# Nanobody replacements against the ribonuclease P protein component

The nanobody covered a largely helical surface of the ribonuclease P protein component, where lysines and arginines lay among small hydrophobic patches and exposed loop backbone.

Target sequence: MQVLSKRSEFLAAARARRQGSKGMMVQGRNRGDGDGTRVGFTCSKKVGNAVARNRAKRRLREVARIVLPSHGKPGWDYVLIGRATETALRPFEQLQGDLIHALKKIHNAPRRKD

Starting nanobody sequence: EVQLVESGGGLVQPGGSLRLSCAASGRTFSIFIMAWYRQAPGKGRELVAGINTQGITLYADSVKGRFTISRDNAKNTLYLQMNSLRPEDTAVYYCVAFGPADYDDDDYGGDVYEYWGQGTLVTVSS

A model of the two together, with the target as the first chain:
Amino acid sequence: MQVLSKRSEFLAAARARRQGSKGMMVQGRNRGDGDGTRVGFTCSKKVGNAVARNRAKRRLREVARIVLPSHGKPGWDYVLIGRATETALRPFEQLQGDLIHALKKIHNAPRRKD
Amino acid sequence: EVQLVESGGGLVQPGGSLRLSCAASGRTFSIFIMAWYRQAPGKGRELVAGINTQGITLYADSVKGRFTISRDNAKNTLYLQMNSLRPEDTAVYYCVAFGPADYDDDDYGGDVYEYWGQGTLVTVSS
Repeated sequence: MQVLSKRSEFLAAARARRQGSKGMMVQGRNRGDGDGTRVGFTCSKKVGNAVARNRAKRRLREVARIVLPSHGKPGWDYVLIGRATETALRPFEQLQGDLIHALKKIHNAPRRKD
Repeated sequence: EVQLVESGGGLVQPGGSLRLSCAASGRTFSIFIMAWYRQAPGKGRELVAGINTQGITLYADSVKGRFTISRDNAKNTLYLQMNSLRPEDTAVYYCVAFGPADYDDDDYGGDVYEYWGQGTLVTVSS
């Protein structure tokens, strides 16, 4: 599973679909190309200091490694965004559930103008 | 080395209150994420509450509204105020810190260590 590294890829995902949960925010973009699943990780200063961001980012990487093989889709980009305190400390099984639920919402939701 | 020493545990009746304290050694307390975990007999350790360096908190659903986590960085102390205690709150309570082993490393190298206290027993029984 490929990891996003280019700013343009993150910007494109940020303009696409999104779903929040307690443990993370998830952005999802259908590239439409049928290629592999890709994932990026963002832990900004809103997550906390360097210790907090490092722990949160590691936990998001591990959740993605476990969940995306079965619940991610080919041709999609995902960005997992850390949250203050919750991403670093929320029980790991609950973080997995957060990602699974967010993916279901993102994959099945049409774009809406509200 | 970070050392954590819990205090304030004891025997209390259902509906009662208890305040746990955790004294932390070290100049890096202010950069640690802090948490309380508990372990009931025959069960695994579970997160009770957490607090980041800026005071943003998290609680397990089972304690939400009854327990309050707080920290005093000037005193290097973590607190857990426990109100409306129930028999199922009976457990050994652990103070836990998440942080670096080497504070001078600007790149933590991805190494975030867990530091655990020895625990304090809370028994809720009529």

Residues are numbered sequentially along each chain rather than by an antibody scheme, and belong to the binder unless assigned to the target. At the start, CDR2 lay against the target's stretch from A84 to R90, CDR1 reached target N49, A52 and L89, and CDR3 met target V51, R55, R58 and L89.

Each trial made replacements in the best design so far, called the reference. All structures and binding effects here were computed rather than measured, and would need testing in the laboratory.

## Trial 1: L58->I

L58 in CDR2 rested against target T85, E86, L89 and R90. With isoleucine there, the design was inferior by the score, and the start remained the reference. The variant could not be placed reliably on the target. Moving the branch closer to the backbone may have spoiled the fit in this version of the loop.

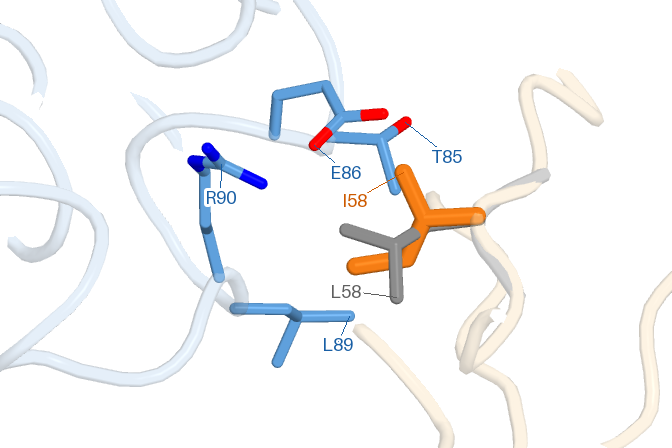
L58->I overlaid on the reference pose, with the old side chain in gray, the new one in orange, and target T85, E86, L89 and R90 in blue. Here and below, any dashes link polar atoms that lie close in one sampled model; the discussion ignores those that don't recur across predictions.

## Trial 2: F98->L

Leucine replaced F98 in CDR3, whose ring lay against target R55 and L89. The result was inferior by the score and was dropped. No dependable binding geometry emerged. A flat ring can cover both an arginine and a leucine, which the smaller side chain probably did less well.

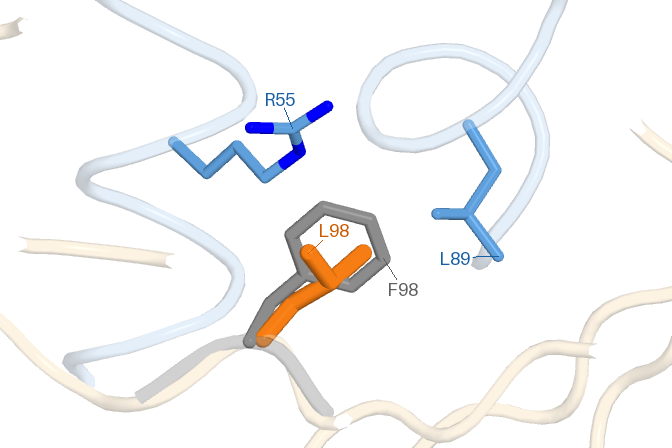
F98->L overlaid on the reference pose beside target R55 and L89.

## Trial 3: Y108->H, V112->L and E114->Y

Of these CDR3 residues, V112 sat against target V51 and R55, E114 only grazed that arginine, and Y108 had no consistent partner. By the score, the combination was inferior to the reference, which stayed. Its placement was uncertain, and the loss could not be assigned to any one replacement.

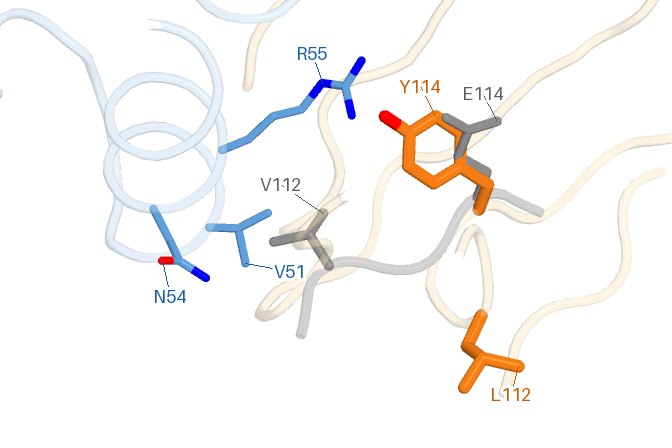
V112->L and E114->Y overlaid on the reference pose near target V51, N54 and R55.

## Trial 4: I51->Q, T53->D and L58->I

Three CDR2 positions changed together. I51 had brushed target T85 and L89, T53 had just reached target N49, and L58 had covered target T85, E86, L89 and R90. This design was far superior by the score and became the reference, carrying all three replacements forward.

D53 settled against target G48 and N49 and hydrogen-bonded to the latter's backbone. Q51 remained marginal, while I58 kept the leucine's partners except target R90. Elsewhere, A35 met target L89, and N52 and Q54 gained hydrogen bonds to the backbone of target V47 and K45, respectively. A better polar match to this exposed backbone plausibly explained the gain, though no replacement could take sole credit. L58->I, unfavorable alone, was acceptable in this company.

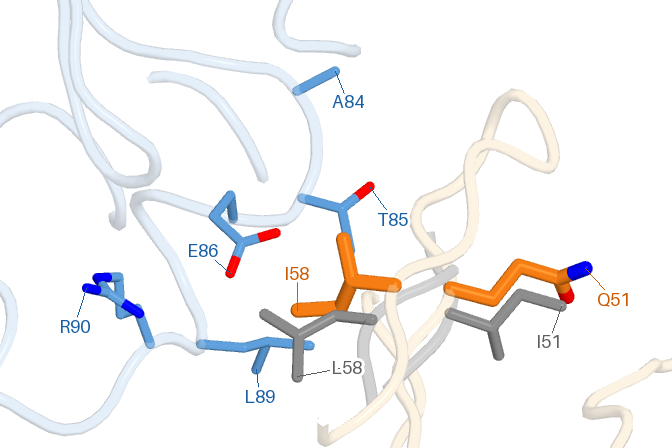
L58->I and I51->Q with target A84, T85, E86, L89 and R90.

## Trial 5: V112->L

V112, in contact with target V51 and R55, was enlarged to leucine on its own. The variant proved far inferior by the score and was discarded. It had no trustworthy pose. The site may have had little room for added bulk that offered nothing to the nearby positive charges.

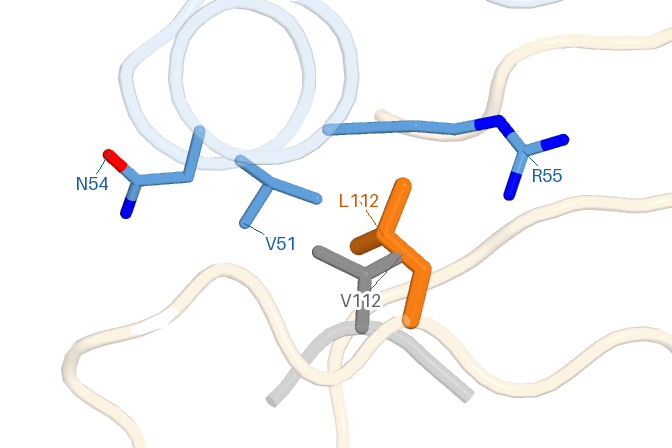
V112->L with target V51, N54 and R55.

## Trial 6: Q54->N, I58->H and Y108->N

In the reference, Q54 bonded to the backbone of target K45 and lay against target G48, while I58 covered target T85, E86 and L89. Y108 rested on target A50 and V51, with a backbone hydrogen bond to target N54. Replacing all three gave a design far inferior by the score, and none was kept.

Binder N54 only skimmed target K46 and G48, and N108 scarcely reached target N54. H58 touched and hydrogen-bonded to target E86 but lost the other two partners. One new bond apparently could not repay the losses at three positions.

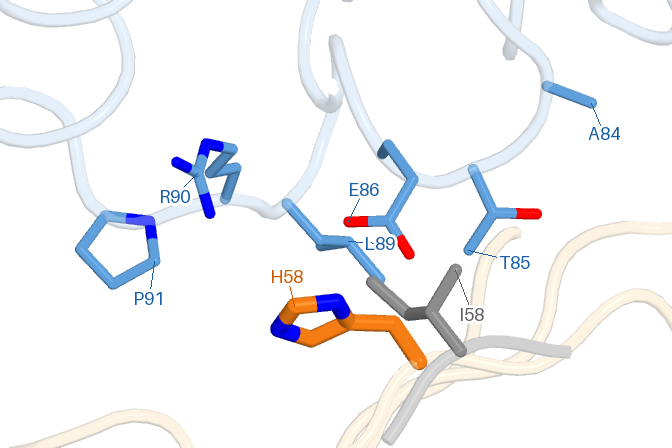
I58->H with target T85, E86, L89 and their neighbors.

## Trial 7: I33->V, Q51->I and I56->R

I33 in CDR1 contacted target A52, R55 and L89, and Q51 lightly touched target T85 and L89. I56 leaned on target A84 and made a backbone hydrogen bond to target T85. The triple replacement came out inferior by the score, leaving the reference unchanged.

V33 no longer reached target R55, whereas I51 and R56 preserved their predecessors' contacts. G110 and V112 even gained contacts with target N54. Shortening residue 33 may have cost packing, or R56 may have been unwelcome on a basic surface; the trial did not separate these possibilities.

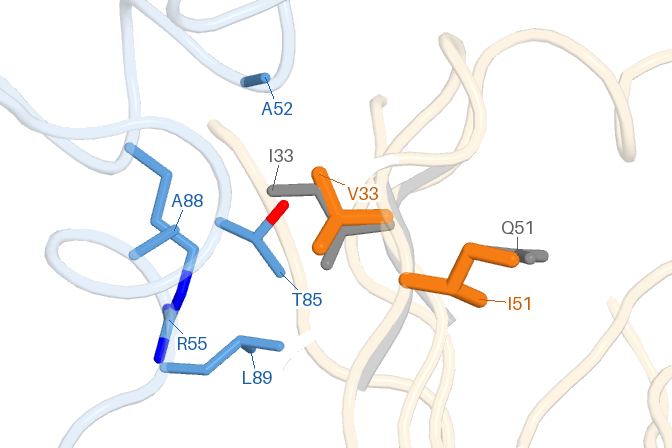
I33->V and Q51->I with target A52, R55, T85, A88 and L89.

## Trial 8: Y103->G

Y103 in CDR3, which had no sustained contact with the target, was reduced to glycine. This variant was superior by the score and took over as the reference. G103 had no steady partner either, so direct contacts did not explain the gain. Glycine may have let the long loop adopt a more suitable shape.

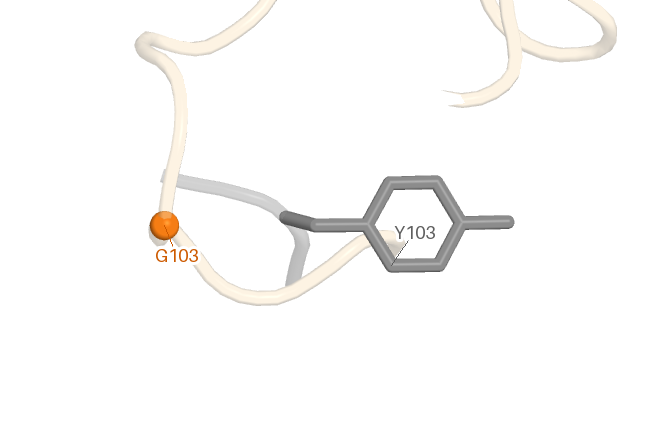
Y103->G with the earlier binder overlaid on the variant's pose and no target residue near enough to draw.

## Trial 9: G99->L, G109->S and V112->L

G99 lay at the edge of target V51, G109 made a backbone hydrogen bond to target N54, and V112 nestled against target V51, N54 and R55. The design with all three enlarged was far inferior by the score and was set aside. None of the new residues held a steady contact, suggesting that this part of CDR3 had lost its seating. V112->L had already been costly alone, so the glycines' share was unclear.

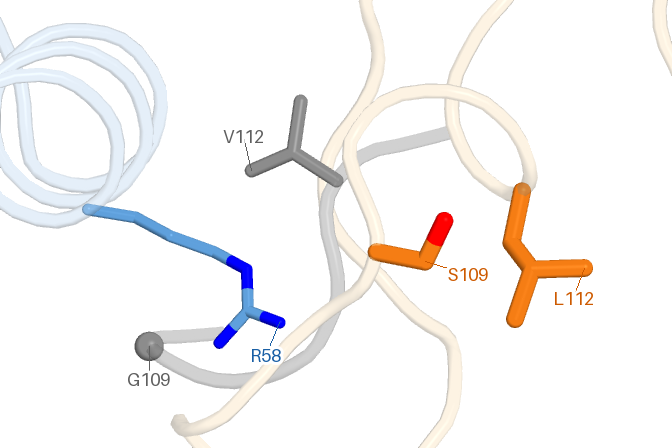
V112->L and G109->S near target R58, with the earlier binder overlaid on the variant's pose.

## Trial 10: I58->H, G110->Q and D111->W

Before replacement, I58 lay across target T85, E86 and L89, G110 bonded through its backbone to target N54, and D111 grazed target R58. By the score the variant was far inferior, and the reference stood. No reliable complex was predicted. Lost hydrophobic contact, a less flexible CDR3 and removal of a negative charge could each have contributed.

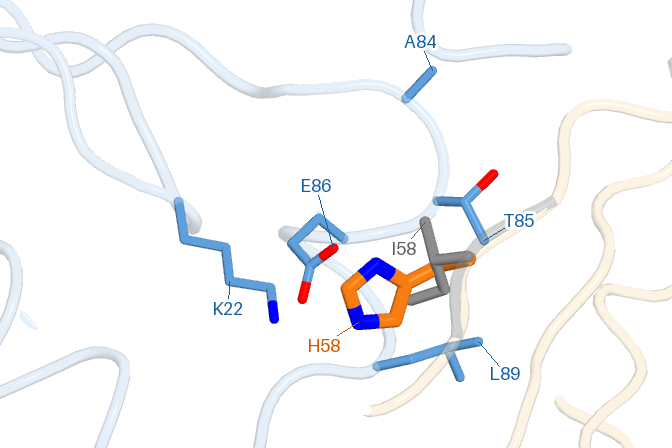
I58->H overlaid on the reference pose with target K22, A84, T85, E86 and L89.

## Trial 11: D53->S

Serine replaced D53, which fitted against target G48 and N49 and hydrogen-bonded to the latter's backbone. This single replacement left the design far inferior by the score, so aspartate stayed. The variant's position on the target was unresolved. Serine probably lacked the reach or the negative charge that suited this basic region, as the original threonine may have.

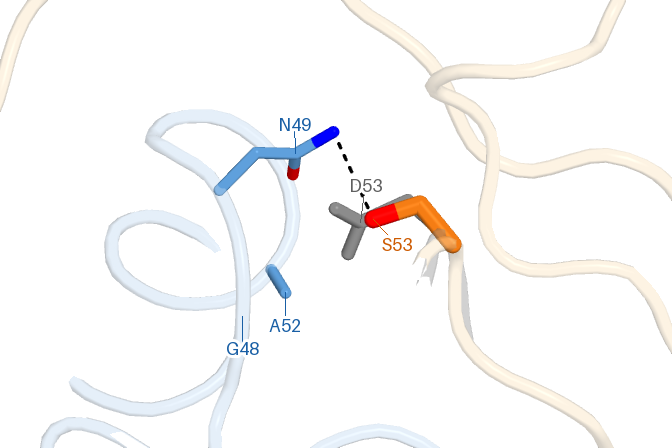
D53->S with target G48, N49 and A52.

## Trial 12: Q51->Y, F98->I and V112->D

Q51 had faint contact with target T85 and L89, F98 spanned target R55 and L89, and V112 met target V51, N54 and R55. The variant was about level with the reference by the score and did not displace it.

Y51 only brushed target T85, and I98 kept target R55 but lost target L89. D112 lay against target R55 and formed salt bridges with it and target R58. N52 also gained packing and a hydrogen bond with target T85, and Y59 a backbone hydrogen bond to target K22. New polar interactions may have offset the lost hydrophobic packing.

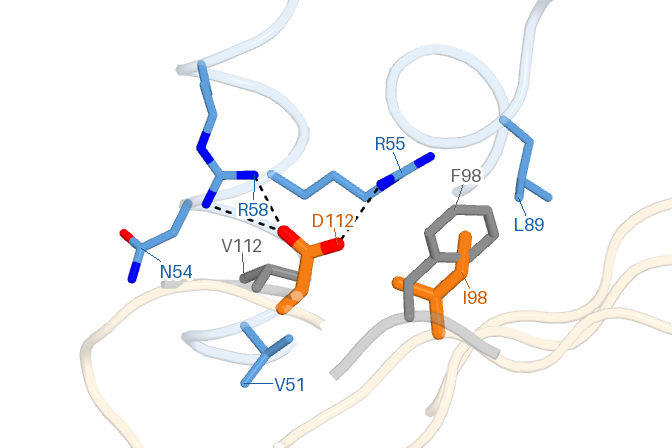
V112->D and F98->I with target V51, N54, R55, R58 and L89.

## Trial 13: F98->I

The ring of F98, lying on target R55 and L89, was next exchanged for isoleucine alone. The outcome was far inferior by the score, and phenylalanine was retained. The binder shifted, leaving I98 in slight contact with target A84 and T85, while D53 lost target G48 and V112 lost target R55. The ring seemed to help set the binder's orientation, and one or both accompanying replacements in the previous trial had probably compensated for its absence.

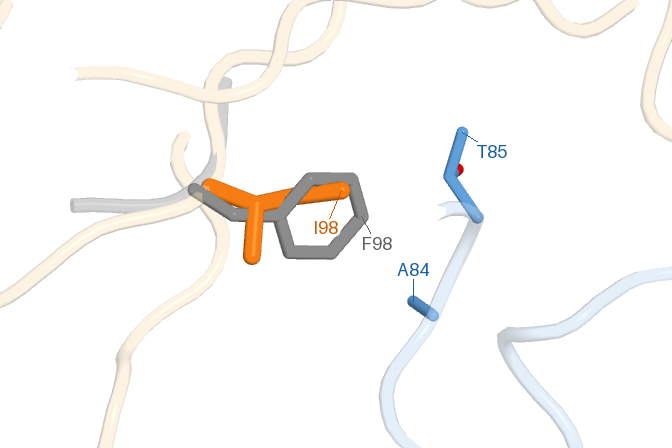
F98->I near target A84 and T85, with the earlier binder overlaid on the variant's pose.

## Trial 14: Q54->Y, I58->H and Y108->I

Q54 held a hydrogen bond to the backbone of target K45, I58 contacted target T85, E86 and L89, and Y108 now only skimmed target V51. Together the replacements were far inferior by the score and went no further. Without a credible pose, the cause remained open, although every combination containing H58 had fared similarly.

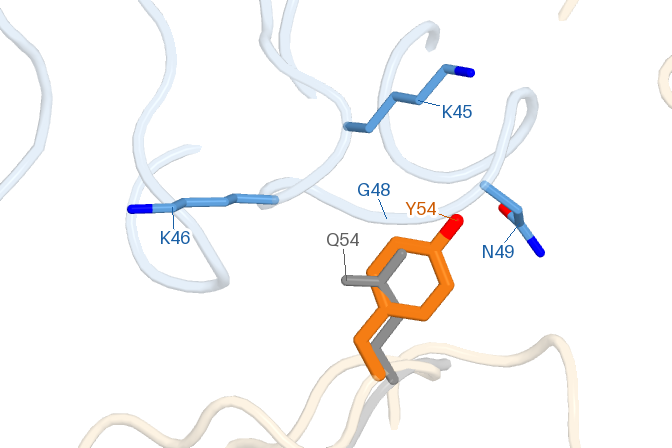
Q54->Y with target K45, K46, G48 and N49.

## Trial 15: G50->A

A methyl group was added at G50 in CDR2, which had been just within reach of target T85 and L89. The alanine variant was far inferior by the score, so glycine remained. A50 pressed against target T85, but the binder adopted a different pose. The original arrangement probably left no space for a side chain there.

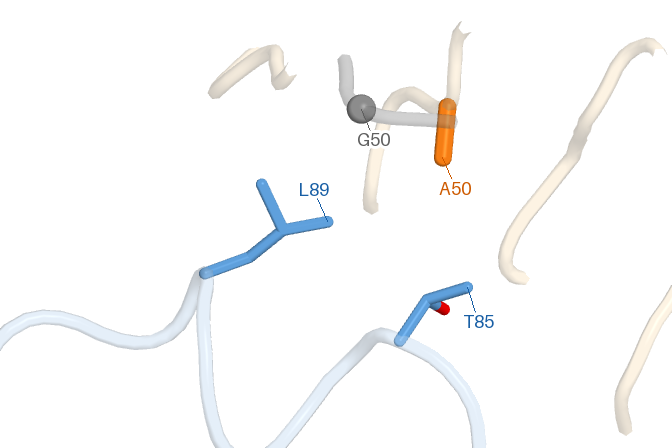
G50->A with target T85 and L89.

## Trial 16: I31->D, N52->R and D111->E

I31 made a backbone hydrogen bond to target N49, N52 bonded to the backbone of target V47, and D111 lightly touched target R58. Against the reference, this combination was far inferior by the score and was not adopted. It could not be positioned with confidence. A long, positive R52 beside the target's lysines was a plausible cause, but was never tested alone.

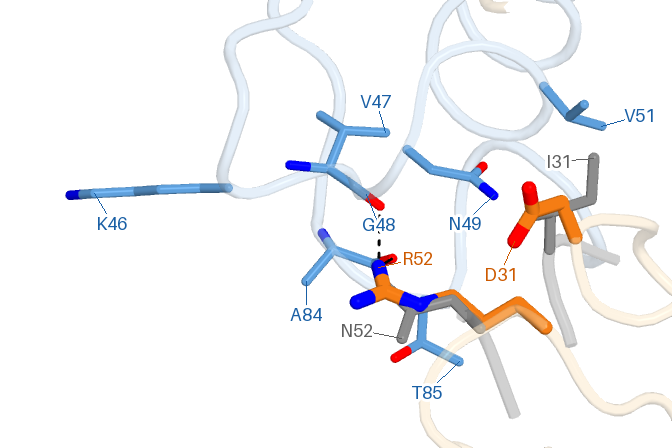
N52->R and I31->D near target K46, V47, G48, N49 and T85.

## The design with I51->Q, T53->D, L58->I and Y103->G

The best design overall came from trial 8 and included the replacements from trial 4. It was far superior to the start by the score, and its predicted interface was moderately confident.

Final nanobody sequence: EVQLVESGGGLVQPGGSLRLSCAASGRTFSIFIMAWYRQAPGKGRELVAGQNDQGITIYADSVKGRFTISRDNAKNTLYLQMNSLRPEDTAVYYCVAFGPADGDDDDYGGDVYEYWGQGTLVTVSS

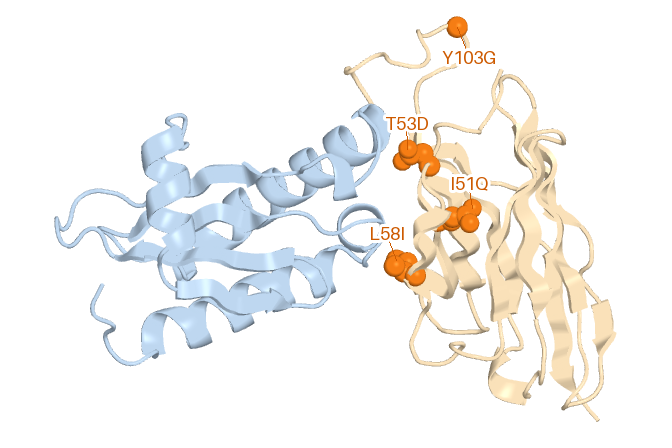
The whole final complex, with the target in pale blue, the binder in pale orange, and the replacements I51->Q, T53->D, L58->I and Y103->G as orange spheres.

## What the target wanted from a binder

The predictions favored a hydrophobic enclosure around target L89, built from I33, A35, L47, I58 and F98, with I56 on nearby target A84. Position 98 did best with an aromatic ring that also reached target R55. From the framework, Y37 bonded to the backbone of target L89 and D61 paired with target K22, though neither was varied.

Along the target's backbone from K45 to N49, the predictions favored polar side chains able to hydrogen-bond: N52, Q54 and D53, with the most direct evidence for the aspartate. In CDR3 they favored glycine at 103, backbone bonds from G109 and G110 to target N54, and a compact valine at 112. Aspartate at 112 offered a modelled alternative that paired with the target's arginines, but only broke even in combination.

For predicted binding, the clearest things to avoid were alanine in place of G50, serine at 53, leucine at 112, and leucine or isoleucine alone at 98. Histidine at 58 and added arginines in CDR2 were also suspect, although they appeared only alongside other replacements.